Side-chain swaps in a nanobody designed against dipeptidase E

The target is dipeptidase E from Agrococcus.

Target sequence: MRFLLTSSGVTNASIRSALERLLPRPIAECSALVIPTAGHWFDASIASNLLTDARGGQMTTLGWRSIGVLELTALPTIPEDAWLPRLRETDVLLVGGGDPTYLAGWMRRSGFVDALPTLGDDLVYVGLSAGSQAVGASLGLSYNDRDLDPTGPEAPLGLVDLAPYPHLEDPDMDDTRIDAIRAWARDVPCDAYAIDDATAIVVDGDAVEVVSEGRWERIPA

Starting nanobody (VHH), numbered sequentially along the chain: QVQLVESGGGLVQAGGSLRLSCAASGSDFSDYVPGWYRQAPGKQRELVATINIGGETPYADSVKGRFTISRDNAKNTVYLQMNSLKPEDTAVYYCRHTFGYDFRMKKYWGQGTQVTVSS

Structure prediction before any mutation:
């Protein structure tokens, strides 16, 4: 699995070029599955806004050959044959924002995590906000003003050996100031990456590359 | 302008009960995720209880079975019923509402209400 970990989706040409380099074919020849689950923690409309790109999420309107939905909360209620073959055949996962601990919890409860070993090495994971955080190595000991169990069922999946922190210096979010992120990173046992909405992290095997038209900072462990 | 006002704190003996209220104004909070947090002297702020959009109500392990969060959307008010209070529950209690927008979240905090549980 290869990763494009964004703050607010494919917001510029540099991030789009990075996505195109990860894909096995042009976007118009690739199938995608959208995972809207993270948004359900906050507002039911976040999922529909993601699917329609109504809020400028910049993931679903890139010209994909096909777009399906993989709703993690539904998977335990339907036969595995109804969803697992589609997950194995898709070129791309488009994983939306919301609450990262809710998302990680459902990735485990749904059987998505159990399916990961059966997925191809060429699958591209595109994270947006919480979707980027859920596959990281840590959310720290406290995130979103709640204590976290780093070994619990809502801990991030650890599919990449870094901790993304999105929305760097957002004027509406005090916890995204660089000094707040550095303080949070003190309890993070891996490199943390503070990224703004013009920045993405590419992870391909052991290779880590930051693609940016904006601001970012790597905070060593 | 958004405002959250907590009330119902005070001094209570161990084993007693209190009901905290969080009145919200300046917006319709029916689509917000409410929560109660507390901060004891010298400790970090911790989550006590929340109601997610799906209606699930996670609680901190230390308060499960003793505390109940509820909301009344018609009154824009969130409650915390605290029963079987212990001295360890002594803290400033904060109401928070969280609103997700554009794949982000905005947090609104109250000023806090003191709860003191004497032994």
């Amino acid at each position: 699995m290869r990763f494009l970990l964004t703050s607010s989706g494919v917001t510029n040409a540099s991030i789009r070029s990075a996505l195109e380099r990860l894909l096995p074919r042009p976007i118009a020849e690739c199938s995608a599955l959208v995972i809207p689950t993270a948004g359900h923690w906050f507002d039911a409309s976040i999922a529909s806004n993601l699917l329609t790109d109504a809020r400028g999420g910049q993931m679903t309107t890139l010209g994909w050959r096909s777009i399906g939905v993989l709703e993690l909360t539904a998977l335990p209620t339907i036969p595995e044959d109804a969803w697992l073959p589609r997950l194995r055949e898709t070129d791309v996962l488009l994983v939306g924002g919301g609450d990262p601990t809710y998302l990680a919890g459902w990735m485990r409860r749904s059987g998505f995590v159990d399916a990961l070993p059966t997925l191809g090495d060429d699958l591209v994971y595109v994270g947006l906000s919480a979707g980027s955080q859920a596959v990281g190595a840590s959310l720290g000991l406290s995130y979103n003003d709640r204590d976290l169990d780093p070994t619990g069922p809502e801990a991030p999946l650890g599919l990449v050996d870094l901790a993304p922190y999105p929305h760097l210096e957002d004027p509406d979010m005090d916890d995204t100031r660089i000094d707040a992120i550095r303080a949070w990173a003190r309890d993070v046992p891996c490199d943390a990456y503070a990224i703004d909405d013009a920045t993405a992290i590419v992870v391909d095997g052991d290779a880590v590359e930051v693609v940016s038209e904006g601001r970012w900072e790597r905070i060593p462990a | 302008q958004v405002q959250l006002v907590e009330s119902g704190g005070g001094l209570v003996q161990a084993g007693g009960s209190l009901r905290l209220s969080c009145a919200a104004s300046g917006s319709d909070f029916s689509d917000y995720v409410p929560g109660w947090y507390r901060q004891a002297p010298g400790k970090q702020r911790e989550l006590v209880a929340t109601i997610n959009i799906g209606g699930e109500t996670p609680y901190a392990d230390s308060v499960k079975g003793r505390f109940t969060i509820s909301r009344d959307n018609a009154k824009n008010t969130v409650y915390l019923q605290m029963n079987s209070l212990k001295p360890e529950d002594t803290a400033v209690y904060y109401c928070r509402h969280t609103f997700g927008y554009d794949f982000r979240m905005k947090k609104y905090w109250g000023q806090g209400t003191q709860v003191t549980v004497s032994s």

None of these binders has been made or assayed, and all structures and effects on binding are predictions.

1. R96Y/F103W reduces predicted binding relative to the starting design, which serves as the baseline. Before the swaps, binder R96 in CDR3 forms a salt bridge with target D145 and a hydrogen bond to the backbone of target N144. Binder F103, in the same loop, sits among target I46, L50, G97 and L128, with backbone hydrogen bonding to target S129 and H167. The variant cannot be placed reliably on the target, so its contacts are unknown. Either new ring may be hard to accommodate, but their effects cannot be separated. Neither swap is kept.

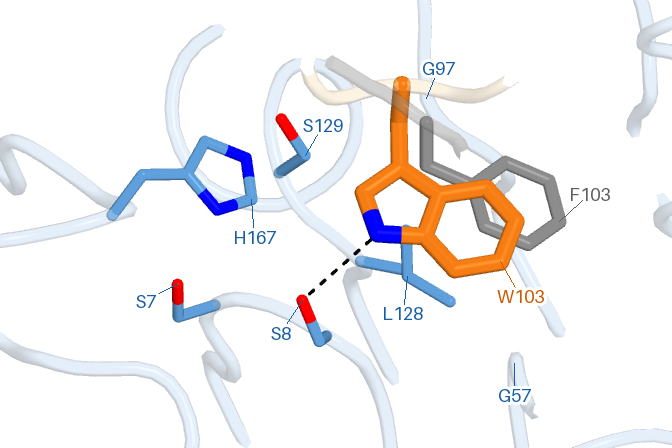
The F103W swap, with the old side chain in gray, the new one in orange, and target residues including G97, L128, S129 and H167 in blue. Throughout, dashed lines are the polar contacts of just the one model drawn; the text follows the consensus of the predictions, so the two can differ.

2. R96Q alone improves predicted binding. The binder's arginine had paired with target D145 and reached the backbone of target N144, whereas the shorter, neutral glutamine simply hydrogen bonds to D145. These contacts do not explain the gain, although the result suggests that a positive charge is dispensable here. R96Q enters the baseline.

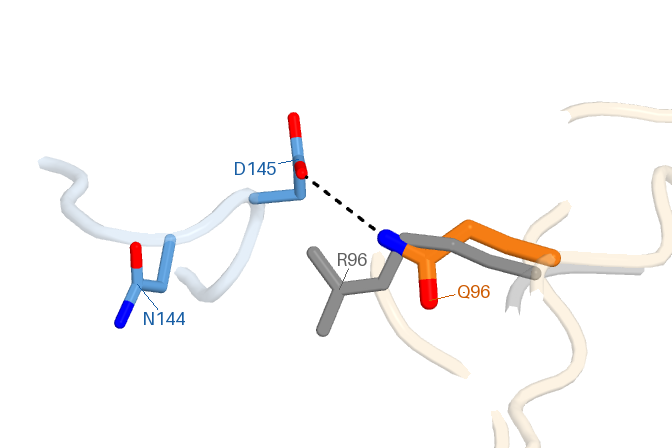
R96Q beside target N144 and D145.

3. With P58R in CDR2, the variant ranks better. Proline only rests against target W41. Arginine retains that contact and adds a salt bridge to target D99 and a hydrogen bond to target T101, while lying along target R146 despite their like charges. Nearby, binder V33 and E56 come into contact with W41, binder I53 loses its packing and backbone hydrogen bond there, and binder Q96 no longer bonds to target D145. The reach and hydrogen-bonding capacity of arginine plausibly outweigh these costs. The baseline now carries P58R/R96Q.

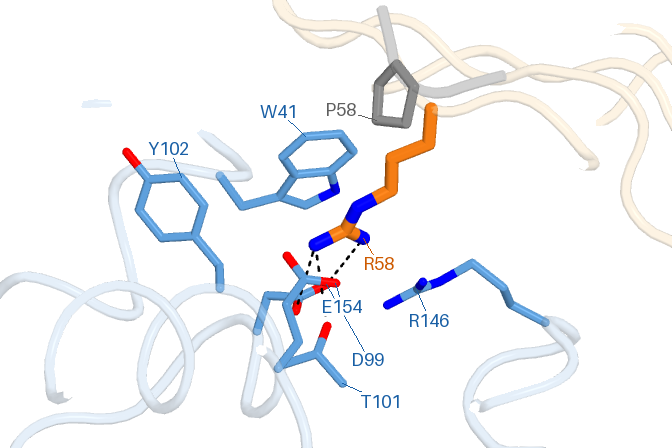
P58R with target W41, D99, T101 and R146.

4. R58K/M105L ranks worse than the baseline. Lysine at binder position 58 still touches target W41 and remains near the positive charge of target R146, but it pairs with target E154 and gives up the bonds to target D99 and T101. In CDR3, leucine preserves the contact of binder M105 with target F42 but not that with target N144. An amine may be a poor substitute for the broad guanidinium group of arginine, though either swap could be responsible. Both are discarded.

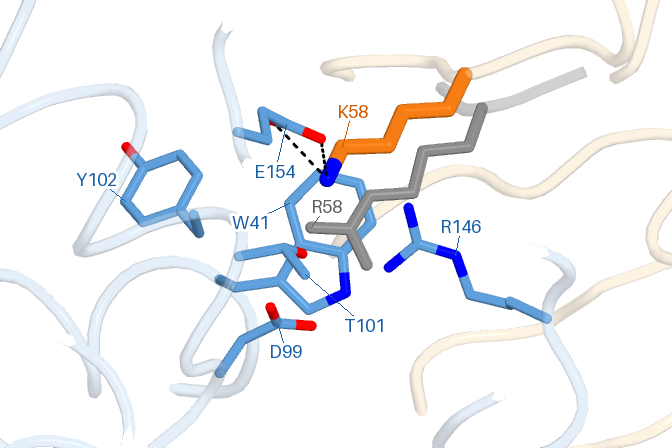
R58K with target W41, D99, T101, R146 and E154.

5. Predicted binding is greatly reduced by N52F. Binder N52, in CDR2, lies against target W41, and with phenylalanine in its place the modelling yields no dependable arrangement of the complex. An aromatic ring can be a good partner for tryptophan when there is room for it. The likely reading is that this position fits a small polar side chain and cannot take the added bulk, although no reliable structure is available to show a clash. The baseline keeps N52.

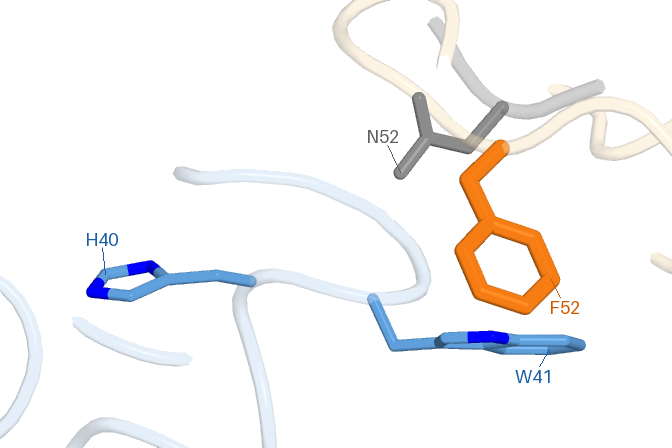
N52F next to target H40 and W41.

6. The CDR3 pair D102Q/K106M ranks far worse. In the baseline, binder D102 forms a salt bridge with target R55, and binder K106 forms one with target D172. Glutamine and methionine still touch those respective partners, but neither can offer an opposite charge. The hydrogen bond from binder Y101 to D172 also disappears, as does the contact of binder T50 with target W41. Charge pairing thus appears to supply something that proximity alone does not, though the share of each swap is unknown. Neither is retained.

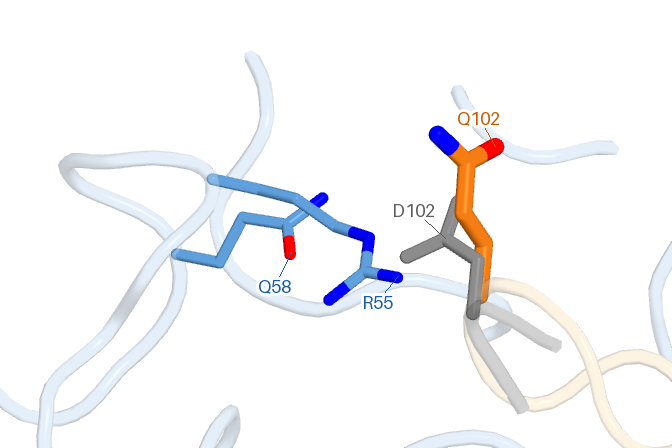
D102Q with target R55 and Q58.

7. R58L reduces predicted binding. Leucine maintains the binder's contact with target W41, but it has no polar group for target D99 or T101 and no longer reaches target R146. It also removes the close approach of like charges at R146, which is evidently not enough to compensate. Because this swap is made alone, it supports the inference that arginine contributes through its polar end as well as by covering the tryptophan. R58 stays in the baseline.

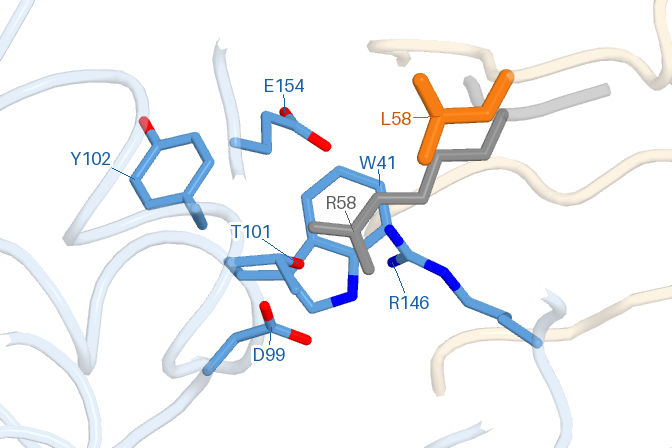
R58L with target W41, D99, T101 and R146.

8. The variant carrying I53W/R104G ranks worse. In CDR2, tryptophan keeps the contact of binder I53 with target F42, extends to target D43 and A44, and hydrogen bonds to the backbone of target H40. In CDR3, binder R104 had lain against target H167 and M173 and formed salt bridges with target D170 and D197. Glycine only grazes H167 and M173 and offers nothing to the acidic residues. Binder T50, Y101 and F103 also lose interactions with target W41, D172 and I46, respectively. Removing the arginine may cost more than the tryptophan returns, but neither swap is tested alone. The baseline is unchanged.

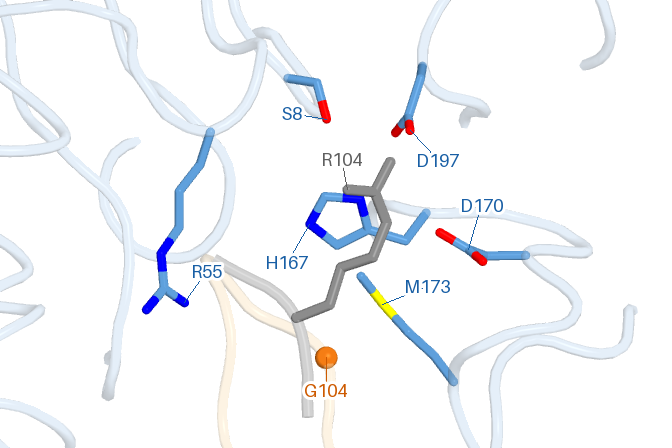
R104G with target H167, D170, M173 and D197.

9. With R58M/M105L, predicted binding is sharply reduced. Methionine at binder position 58 follows arginine in lying against target W41 and R146, yet it makes no bond to target D99 or T101. Binder L105 again touches target F42 without reaching target N144. This variant differs from variant 4 only in having methionine in place of lysine, so its larger decline suggests that a positive charge at position 58 is useful, at least alongside L105. Neither swap is carried forward.

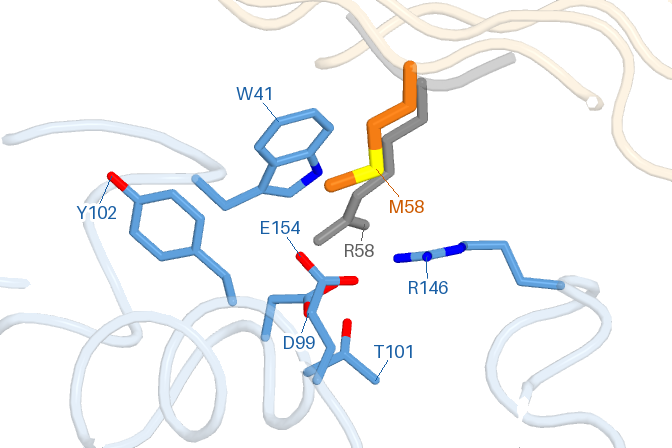
R58M with target W41, D99, T101 and R146.

10. F103Y leaves predicted binding essentially unchanged. The binder's tyrosine occupies the same largely nonpolar site as phenylalanine, among target I46, L50, G97 and L128, and backbone hydrogen bonding to target S129 and H167 persists. Its hydroxyl adds a hydrogen bond to the backbone of L50. That bond may only repay the cost of taking the hydroxyl out of water, which would account for the lack of a net benefit. The baseline retains F103.

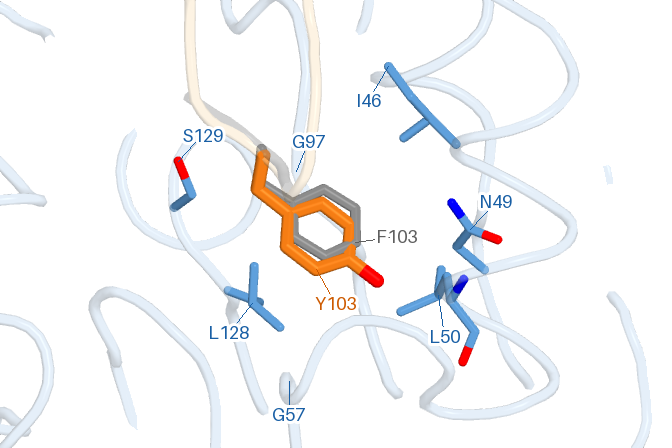
F103Y among target I46, L50, G97 and L128.

11. I53R/G100A improves predicted binding. At binder position 53, nonpolar contact with target F42 gives way to a salt bridge with the neighboring target D43. In CDR3, binder G100 had only brushed target F42 and I46, and alanine now sits against F42. Elsewhere, binder framework residue R45 gains a salt bridge to target D145 as binder K107 loses its own. Binder K106 settles against target D172, and binder M105 leaves target N144. The swaps may be complementary, with the alanine methyl covering F42 as arginine turns to D43, but neither can be credited separately. Both join P58R and R96Q in the baseline.

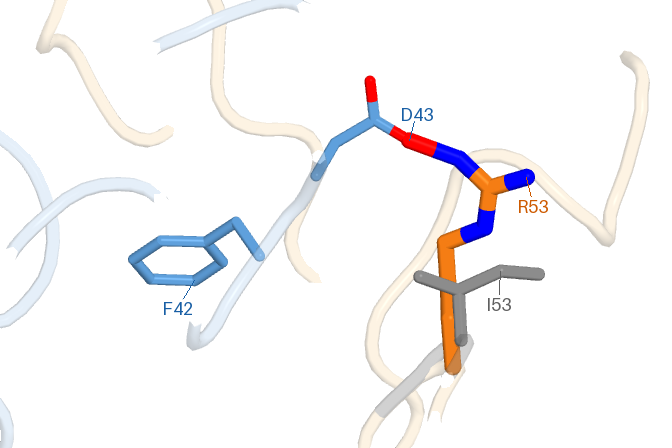
I53R beside target F42 and D43.

12. K107H, in CDR3, ranks worse than the updated baseline. Binder K107 donates a hydrogen bond to target N144 and pairs with target D175, whereas histidine makes only marginal contact with target N144, D174 and D175. The disturbance extends to target D172, which loses its hydrogen bond and packing with binder Y101 and its salt bridge with binder K106. Histidine is shorter than lysine and mostly uncharged at neutral pH, so it probably suits this acidic patch less well. K107 is kept.

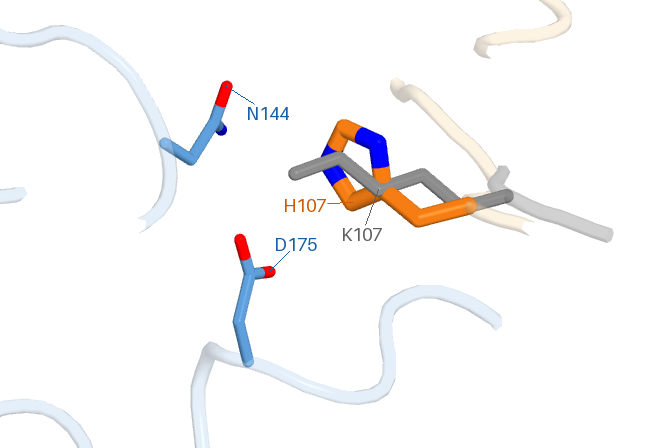
K107H with target N144 and D175.

13. Predicted binding is about the same with F103Y/M105H. Binder Y103 stays among target I46, L50, G97 and L128 and keeps the backbone hydrogen bond with target H167, but it loses the one with target S129 and the contact with target Q58. At binder position 105, histidine leaves target F42, hydrogen bonds to target N144 and touches target M173. The gains and losses may roughly cancel, although the separate effects are unresolved. The baseline takes neither swap.

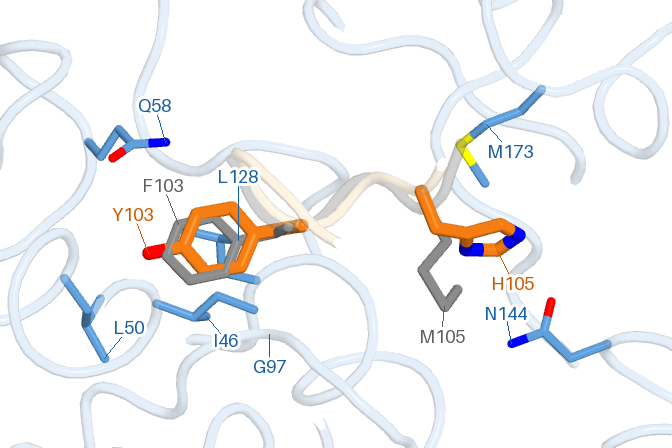
F103Y/M105H with target I46, L50, Q58, L128, N144 and M173.

14. F103Y/R104K ranks about level with the baseline. Here binder Y103 moves away from target I46 and L50, hydrogen bonds to target S8 and Q58, and lies against target S8, G97, L128, S129 and H167 without the earlier backbone bonds. Binder K104 reproduces the contacts of arginine, including the salt bridges to target D170 and D197. Binder R58 gains a salt bridge to target E154, while binder Y101 loses its hold on target D172. The preserved pairing suggests that either long, positive side chain can serve at position 104, at least alongside Y103. The swaps are not adopted.

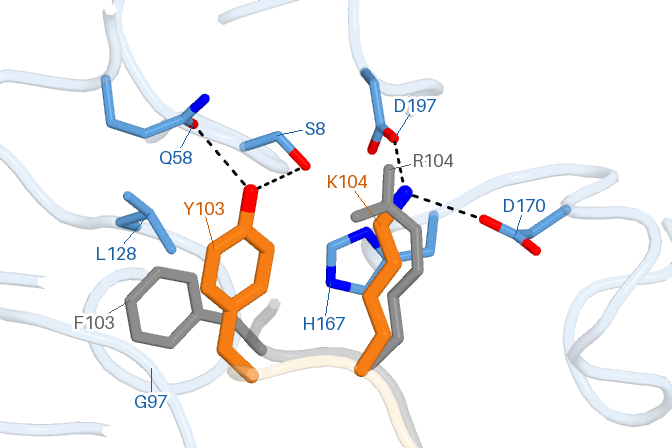
F103Y/R104K with target S8, Q58, H167, D170 and D197.

15. G55Y/K107H reduces predicted binding. Binder position 55, in CDR2, has no persistent contact with the target as either glycine or tyrosine. Binder H107 rests against target N144 but lacks the lysine's hydrogen bond to it and the salt bridge to target D175. Binder Y101 again parts from target D172, and binder K106 loses its packing there, although binder R58 gains a salt bridge to target E154. The resemblance to variant 12 suggests that K107H is enough to explain the decline, leaving the effect of G55Y uncertain. Neither swap is kept.

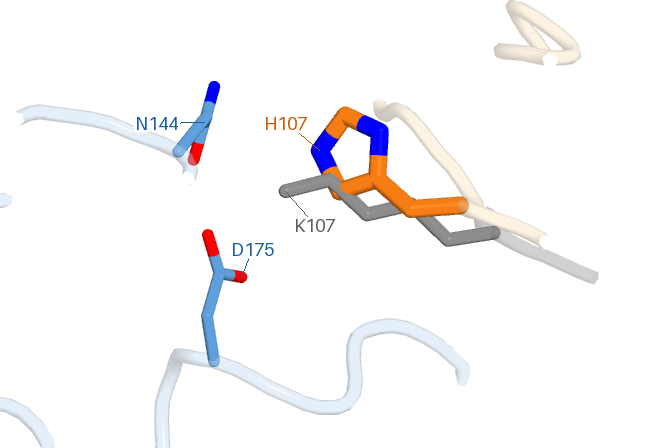
K107H beside target N144 and D175.

The best design overall is variant 11, which carries I53R/P58R/R96Q/G100A. It ranks far better than the starting nanobody, and its interface is predicted with confidence.

Final sequence: QVQLVESGGGLVQAGGSLRLSCAASGSDFSDYVPGWYRQAPGKQRELVATINRGGETRYADSVKGRFTISRDNAKNTVYLQMNSLKPEDTAVYYCQHTFAYDFRMKKYWGQGTQVTVSS

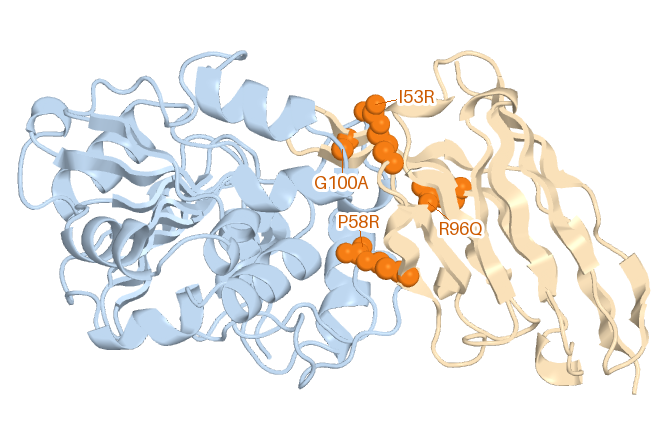
The whole final complex, with the target in pale blue, the binder in pale orange and the side chains of I53R/P58R/R96Q/G100A as orange spheres.

Against this target, the predictions favor a binder that covers the nonpolar patches and matches the charged residues around them. Target W41 is covered by binder T50, N52, E56 and R58, and target F42 by binder V33, T98, A100 and M105. Binder position 103 places an aromatic ring among target I46, L50, G97 and L128, where phenylalanine and tyrosine fare about equally. The best-supported preference is for arginine at binder position 58, which lies against W41 while reaching target D99 and T101. Glutamine is favored over arginine at binder position 96, for reasons the contacts do not reveal.

The favored charge pattern puts lysine at binder position 107, facing target D175, and arginine or lysine at 104, facing target D170 and D197. On the evidence of paired swaps, it also includes binder K106 opposite target D172, binder D102 opposite target R55, and binder R53 opposite target D43, the last introduced together with A100. The predictions argue against a bulky ring at binder position 52, the combination of Y96 and W103, nonpolar replacements for R58, and histidine at 107. They likewise disfavor removing the charges of D102 and K106 together, even when the new side chains still touch the same target residues.